User: The target is an Acetobacter Rha family transcriptional regulator, possibly just one domain: MSVACSIIDGLGGTRPAAKQFGLPPSTVQSWKKSGFIPVTRILLVEKITGIPREELRPDLFSRTTQETQG

The starting antibody Fv is: VH: EVQLVESGGGLVQPGGSLRLSCAASGFTFKLLIVHWVRQAPGKGLEWVAKIFAVIGRTYYADSVKGRFTISADTSKNTAYLQMNSLRAEDTAVYYCSRQSRGADRRALDYWGQGTLVTVSS VL: DIQMTQSPSSLSASVGDRVTITCRASQDIYNNVAWYQQKPGKAPKLLIYSNDNLQSGVPSRFSGSRSGTDFTLTISSLQPEDFATYYCQQEGYSRRWTFGQGTKVEIK

This is the structural model for those sequences.
């Protein structure tokens, strides 16, 4: 199950999730279908769910590691 | 002011069960990522479990996996720790805490005062 | 997963001393260490997050740094209220968390 599907289901399904995000149900349903949270909505979803952005879109954000110089 | 209040600790026999609760006071404080951390008498901190409350995803320390279950009810702003098959080595003060909000903050910024669990014959 | 080896286990110091506590990670996987202070009978208190960021309300005499897999908490001028036990913490590869074993700072 994609992260988008897990989030939407955890918020009670498409319509309850859409209400919490302040978005149309069709917009939220498209995330469930695509399996992705759009980059423009990452901060909103992080705020509402508490899920860090690197878990929402690991392709766009990396977890902090010791590969960089401090 | 935000407070986390643990409850449900007490004396229990080995093999027994106990359910801990962690409630946030104040409705502007949401428990989105909750941890349980324990501390045996005279010992250091031991991480026990965490939950991402919205999606129900859970992680456990090896020492408790299979015996403990963390859960959350976002509508009540409350997290729980169901402890089964308790052993003497589970005797500790159990703290709930909130993981910091925002990206890259992997730290526990709010802690309750703890609830004592004693597993003894 | 990552093991956090904290040193020293205890130290004695005087008010005004510079105190340094080190945590060493067993692997070079995550670069996001937090530091906590705990006084007897109290819950831990967050001091430093993400290696070197000072938590709101924490005195500026506390600082954190990183060199490779060594993470350091420094108290630039020890105060009477700083006598406590200090813990480092990191999230491991498996997304499980690990605390160091603690460093007790005592008055000399």
């Amino acid at each position: 199950m994609s992260v988008a599907c897990s989030i939407i289901d955890g918020l009670g399904g498409t319509r309850p999730a859409a209400k919490q995000f302040g978005l149309p149900p069709s917009t939220v349903q498209s995330w469930k279908k695509s399996g992705f949270i759009p980059v423009t909505r990452i901060l909103l979803v992080e705020k509402i769910t508490g899920i860090p952005r690197e878990e929402l879109r690991p392709d766009l954000f990396s977890r902090t590691t010791q590969e960089t110089q401090g | 002011e935000v407070q986390l209040v643990e409850s449900g600790g007490g004396l229990v026999q080995p093999g027994g069960s106990l359910r801990l609760s962690c409630a946030a006071s104040g409705f502007t404080f949401k428990l989105l990522i909750v941890h349980w951390v324990r501390q045996a008498p005279g010992k250091g901190l031991e991480w026990v479990a965490k939950i991402f409350a919205v999606i129900g995803r859970t992680y456990y320390a090896d020492s408790v996996k299979g015996r403990f279950t963390i859960s959350a009810d976002t509508s009540k702003n409350t997290a729980y720790l169901q402890m089964n098959s308790l052993r003497a080595e589970d005797t500790a003060v159990y703290y709930c805490s909130r993981q910091s909000r925002g990206a890259d903050r992997r730290a526990l910024d709010y802690w309750g005062q703890g609830t004592l669990v004693t597993v003894s014959s | 997963d990552i093991q956090m080896t904290q040193s020293p286990s205890s130290l004695s110091a005087s008010v005004g001393d510079r105190v340094t506590i080190t945590c060493r990670a067993s692997q070079d996987i995550y670069n996001n260490v937090a530091w906590y202070q705990q006084k007897p009978g109290k819950a831990p208190k967050l001091l430093i997050y993400s290696n070197d960021n000072l938590q709101s309300g924490v005195p500026s005499r506390f600082s954190g740094s990183r060199s490779g897999t060594d993470f350091t908490l420094t108290i630039s001028s020890l105060q009477p209220e700083d006598f406590a036990t200090y813990y480092c913490q990191q999230e491991g590869y498996s997304r499980r968390w690990t605390f160091g074993q603690g460093t007790k700072v005592e008055i000399k």

Where do they meet?

Model: Everything I say about structure and binding comes from computational prediction, not measurement. H: and L: mark heavy- and light-chain residues, numbered sequentially along each chain; unprefixed residues are the target's.

H:I33 rests on G50, and H:F52 covers I51, P52 and E55. H:R57 and L:R95 form salt bridges with E55, while L:R95 and H:R106 lie near the similarly charged R63.

User: The first trial pairs H:R57K with L:Y93P. How does its predicted affinity compare with the start?

Model: It is predicted to outperform the start, so both mutations carry forward. Lysine keeps the CDR-H2 salt bridge to E55, and proline, like tyrosine, only grazes R63. The binder shifts and L:R66 pairs with E67, which may contribute.

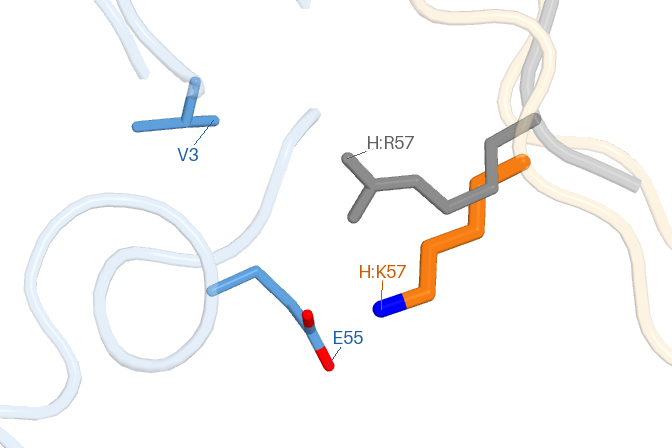
H:R57K near V3 and E55, with the old side chain gray, the new one orange and target residues blue. Throughout, dashed lines are the polar contacts of just the one model drawn; a bond that most other predictions lack is treated as absent in the text.

User: How do H:F29N and H:Y59R affect binding?

Model: Hardly at all in the prediction, so neither is kept. H:N29 brushes Q20, and H:R59 turns a glancing contact with E55 into a salt bridge. Perhaps offsetting this, the binder shifts and loses CDR-H2 packing on S6 and L11.

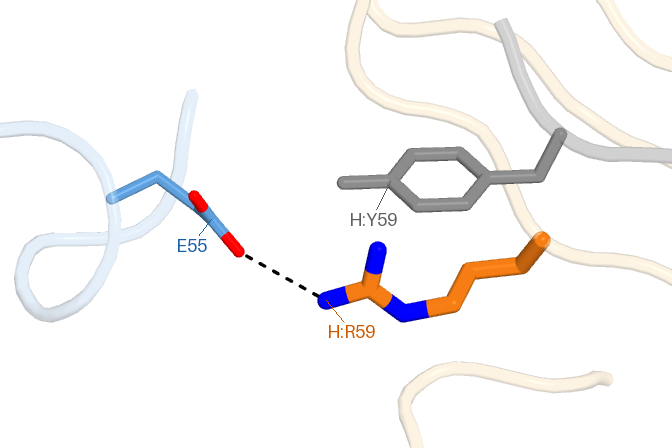
H:Y59R beside E55.

User: I need something at least as good as the best design so far. Does H:L31F with H:Y59W qualify?

Model: No, it is predicted to fall far short. The original residues made little or no contact, and the variant has no reliable placement. Added bulk may be responsible, but the contacts cannot show that.

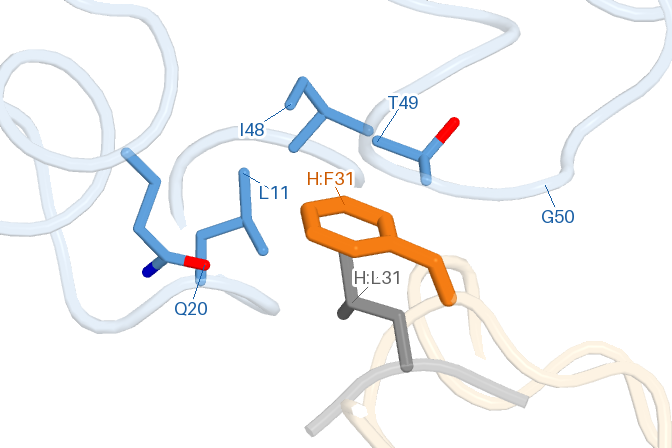
H:L31F, overlaid on the earlier pose, near L11, Q20 and I48 to G50.

User: Report the expected outcome of H:Y59R with H:R106D.

Model: Binding is likely impaired, and the pose is uncertain. H:R106 in CDR-H3 paired with E54 and lay against R63. An aspartate could repel E54, making it the likelier culprit, since H:Y59R was tolerated earlier.

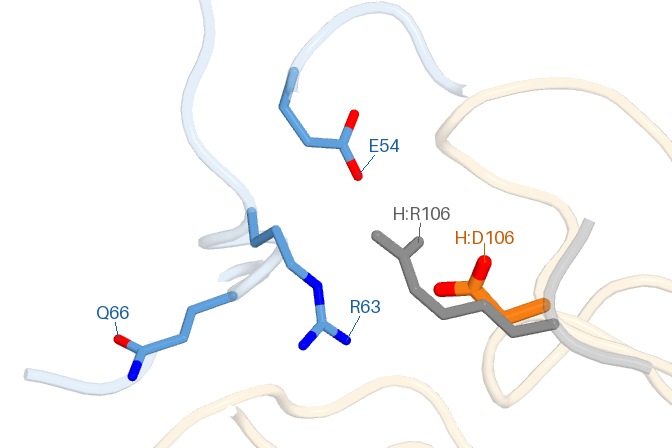
H:R106D near E54, R63 and Q66.

User: Does H:Y59R with H:D104A strengthen binding?

Model: Yes, the prediction is stronger, and this becomes the best design so far. In a different pose, H:R59 bridges to E55 despite R63 nearby. Neither residue at H:104 makes steady contact, though removing an acid may suit this glutamate-rich site.

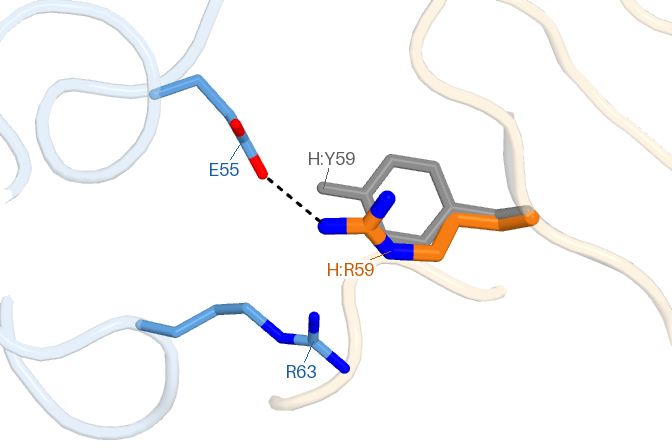
H:Y59R near E55 and R63, with the old binder overlaid on the new pose.

User: How does H:R59H with L:Y30D compare with that design?

Model: Its predicted affinity falls short. Histidine, shorter and mostly neutral, loses the E55 salt bridge, while aspartate gives up the tyrosine's packing on E67 and T68. The binder also shifts, breaking H:R101's hydrogen bond to Q20.

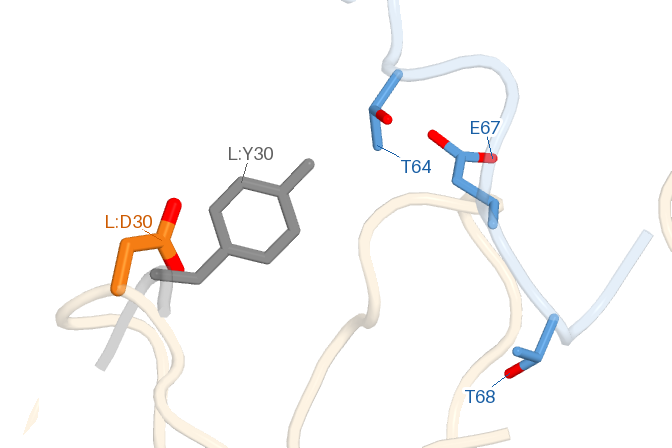
L:Y30D near T64, E67 and T68.

User: How is binding affected by H:R101Q and L:R95G?

Model: Negatively, by prediction. H:R101 hydrogen-bonded to Q20 and the I48 backbone; in a shifted pose, glutamine just rests on G50. Glycine in CDR-L3 forfeits P52 packing and salt bridges to E54 and E67. Either loss could matter.

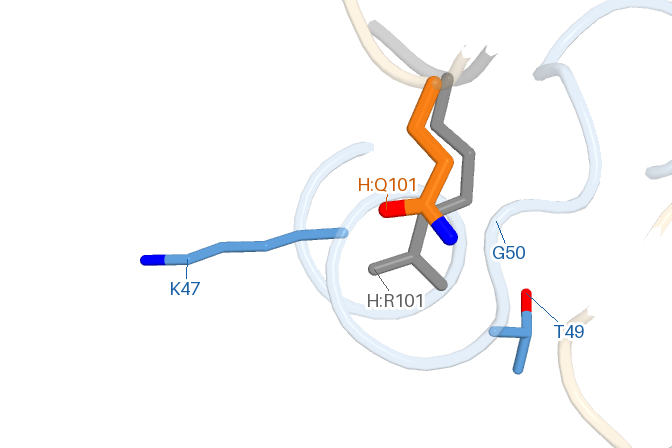
H:R101Q near K47, T49 and G50, with the old binder overlaid on the new pose.

User: Does H:L32F with H:F52H at least match the best design so far?

Model: No, predicted binding is far worse, with no trustworthy pose. H:L32 fitted against L11 and T49, and H:F52 against I51 and P52. Phenylalanine may crowd the first spot, or histidine may be too polar for the second.

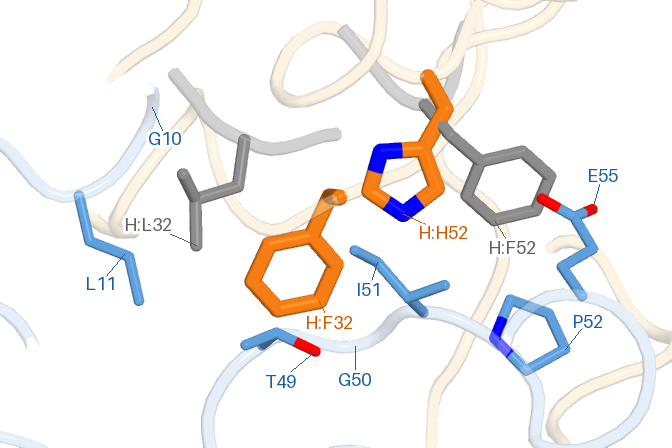
H:F52H and H:L32F near G10, L11, T49 to P52 and E55.

User: What is expected from H:F52Y alone?

Model: Binding is likely improved, and the mutation is kept. Tyrosine preserves the aromatic packing on I51 and P52. Its hydroxyl may suit the polar surroundings, but no new contact explains the gain.

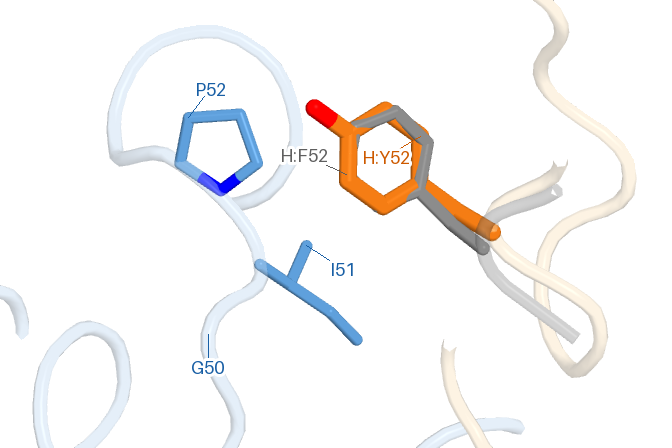
H:F52Y beside G50, I51 and P52.

User: Does L:Y30G strengthen binding?

Model: No, predicted binding stays about the same, so tyrosine remains. This CDR-L1 position has no steady contact in the current design, with either residue, so its ring appears dispensable here.

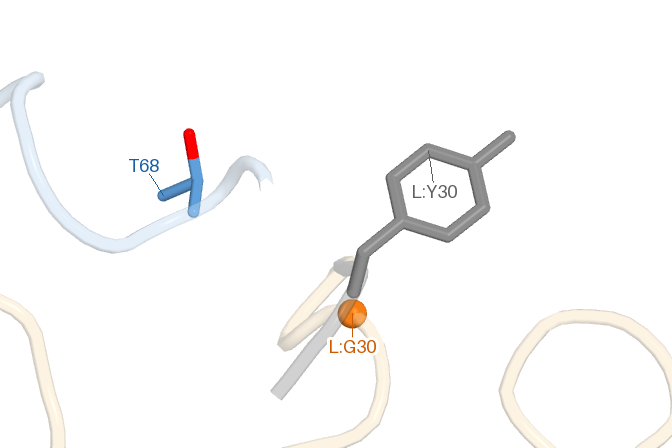
L:Y30G near T68.

User: How does L:E91R compare with the best design so far?

Model: It is predicted to fall far below it. The glutamate had no steady contact, and arginine gains a salt bridge to E67, but H:Y52 loses its packing on I51. That hydrophobic contact may be worth more than another charge pair.

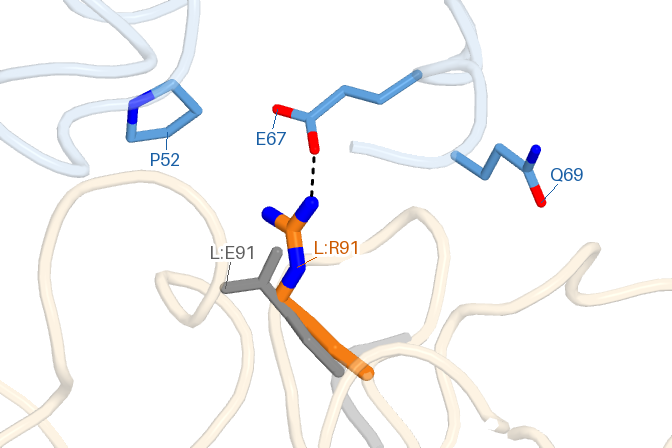
L:E91R near P52, E67 and Q69.

User: What do L:N31S and L:R95Y do to binding?

Model: They are predicted to weaken it. L:31 stays out of contact. L:Y95 packs on P52, E54 and R63, but a hydrogen bond replaces the E54 salt bridge, suggesting that the positive charge matters.

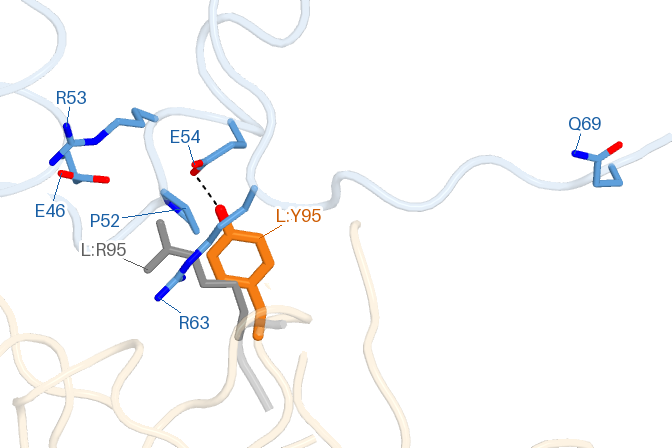
L:R95Y near E46, P52 to E54, R63 and Q69.

User: Is H:R101W with L:S94A at least as good as the best design so far?

Model: No, it falls far short in the prediction. L:94 makes no steady contact either way. Tryptophan trades the hydrogen bonds to Q20 and I48 for packing on L11, and the binder shifts, breaking H:G102's backbone bond to K47. The bulky ring plausibly displaces CDR-H3.

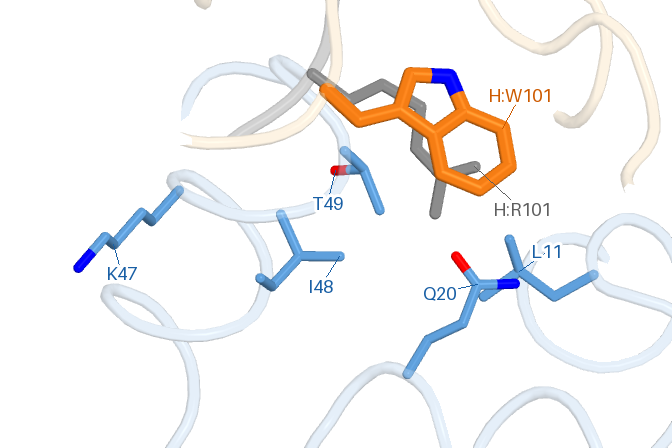
H:R101W near L11, Q20 and K47 to T49.

User: Give the expected outcome of H:K30G with H:R101M.

Model: Binding is likely comparable, and neither is adopted. H:30 still only skims G10. Methionine loses arginine's hydrogen bonds but packs on I48, while H:G102 gains a backbone bond to I48 and H:F29 reaches L11. A long, flexible side chain may therefore suffice here.

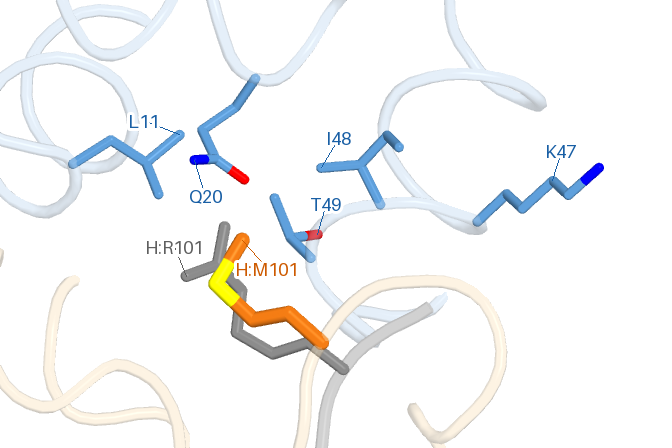
H:R101M near L11, Q20 and K47 to T49.

User: Do H:F29N and H:L31P strengthen binding?

Model: No, the prediction barely moves, and both are set aside. These CDR-H1 positions had no steady contact, and now only the asparagine brushes Q20. A new hydrogen bond from the L:P93 backbone to Q66 brings no evident benefit.

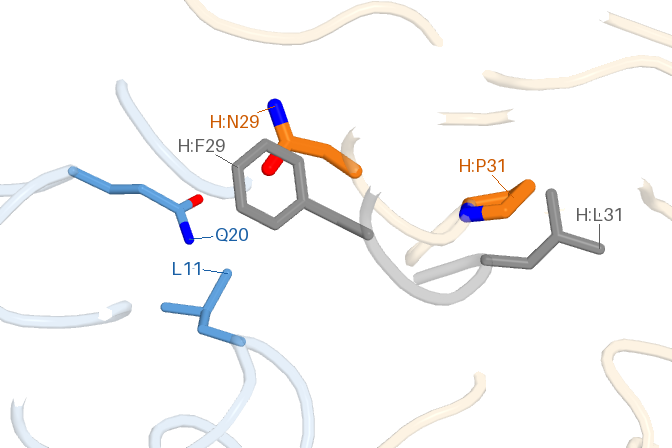
H:F29N and H:L31P near L11 and Q20.

User: How do H:F29N, H:I55L and H:G56D together compare with the best design so far?

Model: They are predicted to outperform it, and all three carry forward. H:I55 lay against charged E55, whereas leucine reaches hydrophobic V3 and I51, and H:Y52 now touches E55. H:N29 again grazes Q20, and H:56 remains out of contact. Leucine's better-matched surroundings are a plausible cause, though it is not tested alone.

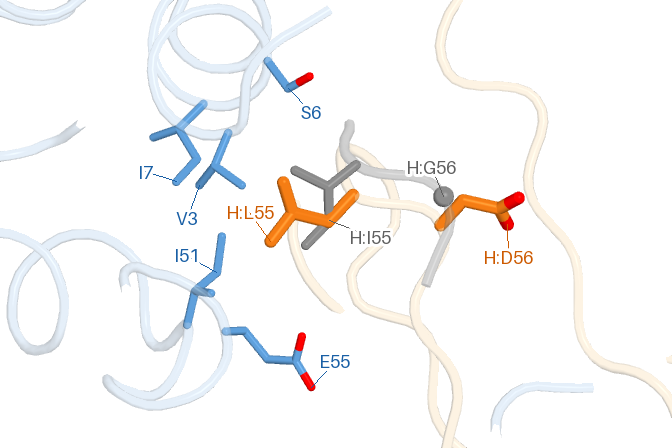
H:I55L and H:G56D near V3, S6, I7, I51 and E55.

User: How is binding affected by H:Y52L, H:L55R and H:R101M?

Model: Very negatively, according to the prediction. H:52 and H:55 both lose I51. H:R55 bridges to E55, but as the binder shifts, H:R59 loses its own bridge there. H:M101 swaps hydrogen bonds to Q20 and I48 for added packing on L11. Since methionine was tolerated earlier, the CDR-H2 mutations are the likelier cause.

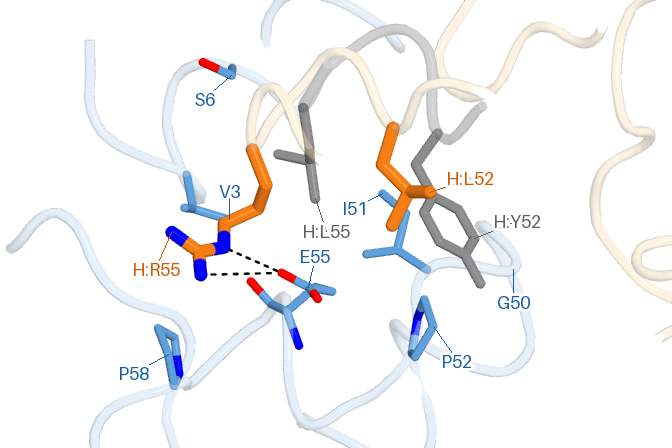
H:L55R and H:Y52L near V3, S6, G50 to P52, E55 and P58.

User: Which design is best overall?

Model: The one combining H:F29N, H:F52Y, H:I55L, H:G56D, H:R57K, H:Y59R, H:D104A and L:Y93P. It is predicted to bind far better than the start, with a confidently modelled interface: VH: EVQLVESGGGLVQPGGSLRLSCAASGFTNKLLIVHWVRQAPGKGLEWVAKIYAVLDKTRYADSVKGRFTISADTSKNTAYLQMNSLRAEDTAVYYCSRQSRGAARRALDYWGQGTLVTVSS VL: DIQMTQSPSSLSASVGDRVTITCRASQDIYNNVAWYQQKPGKAPKLLIYSNDNLQSGVPSRFSGSRSGTDFTLTISSLQPEDFATYYCQQEGPSRRWTFGQGTKVEIK

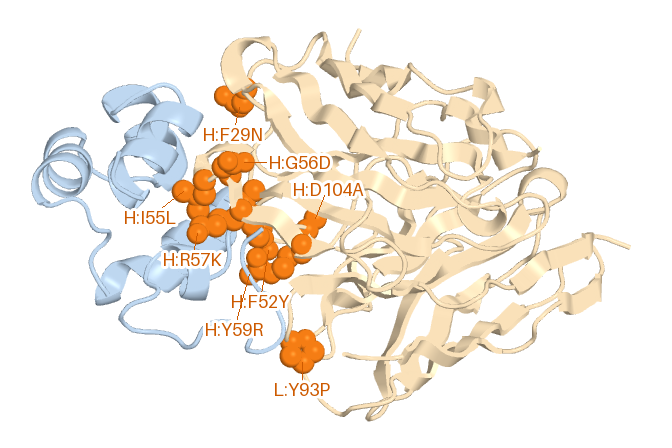
The final complex, with the target pale blue, the binder pale orange and side chains that differ from the start as orange spheres.

User: What does this target want from a binder?

Model: The predictions favor a hydrophobic center: an aromatic ring at H:52, preferably tyrosine, over I51 and P52, surrounded by aliphatic side chains. H:L32 meets L11 and T49, H:I33 meets G50 and I51, H:V54 meets S6 and I7, and H:L55 meets V3 and I51.

Around that, they favor positive charges facing glutamates: H:R59 at E55, L:R95 at E54, and L:R96 and framework H:K65 at E67. H:101 suits a long, flexible residue, arginine or possibly methionine, with H:G102 bonding to the K47 backbone.

They argue against a bulky ring at H:101, an acid at H:106 and removing the charge at L:95, although these mutations all came with others. Above all, avoid gaining a salt bridge at the expense of packing on I51: both variants that do so are predicted to bind far worse.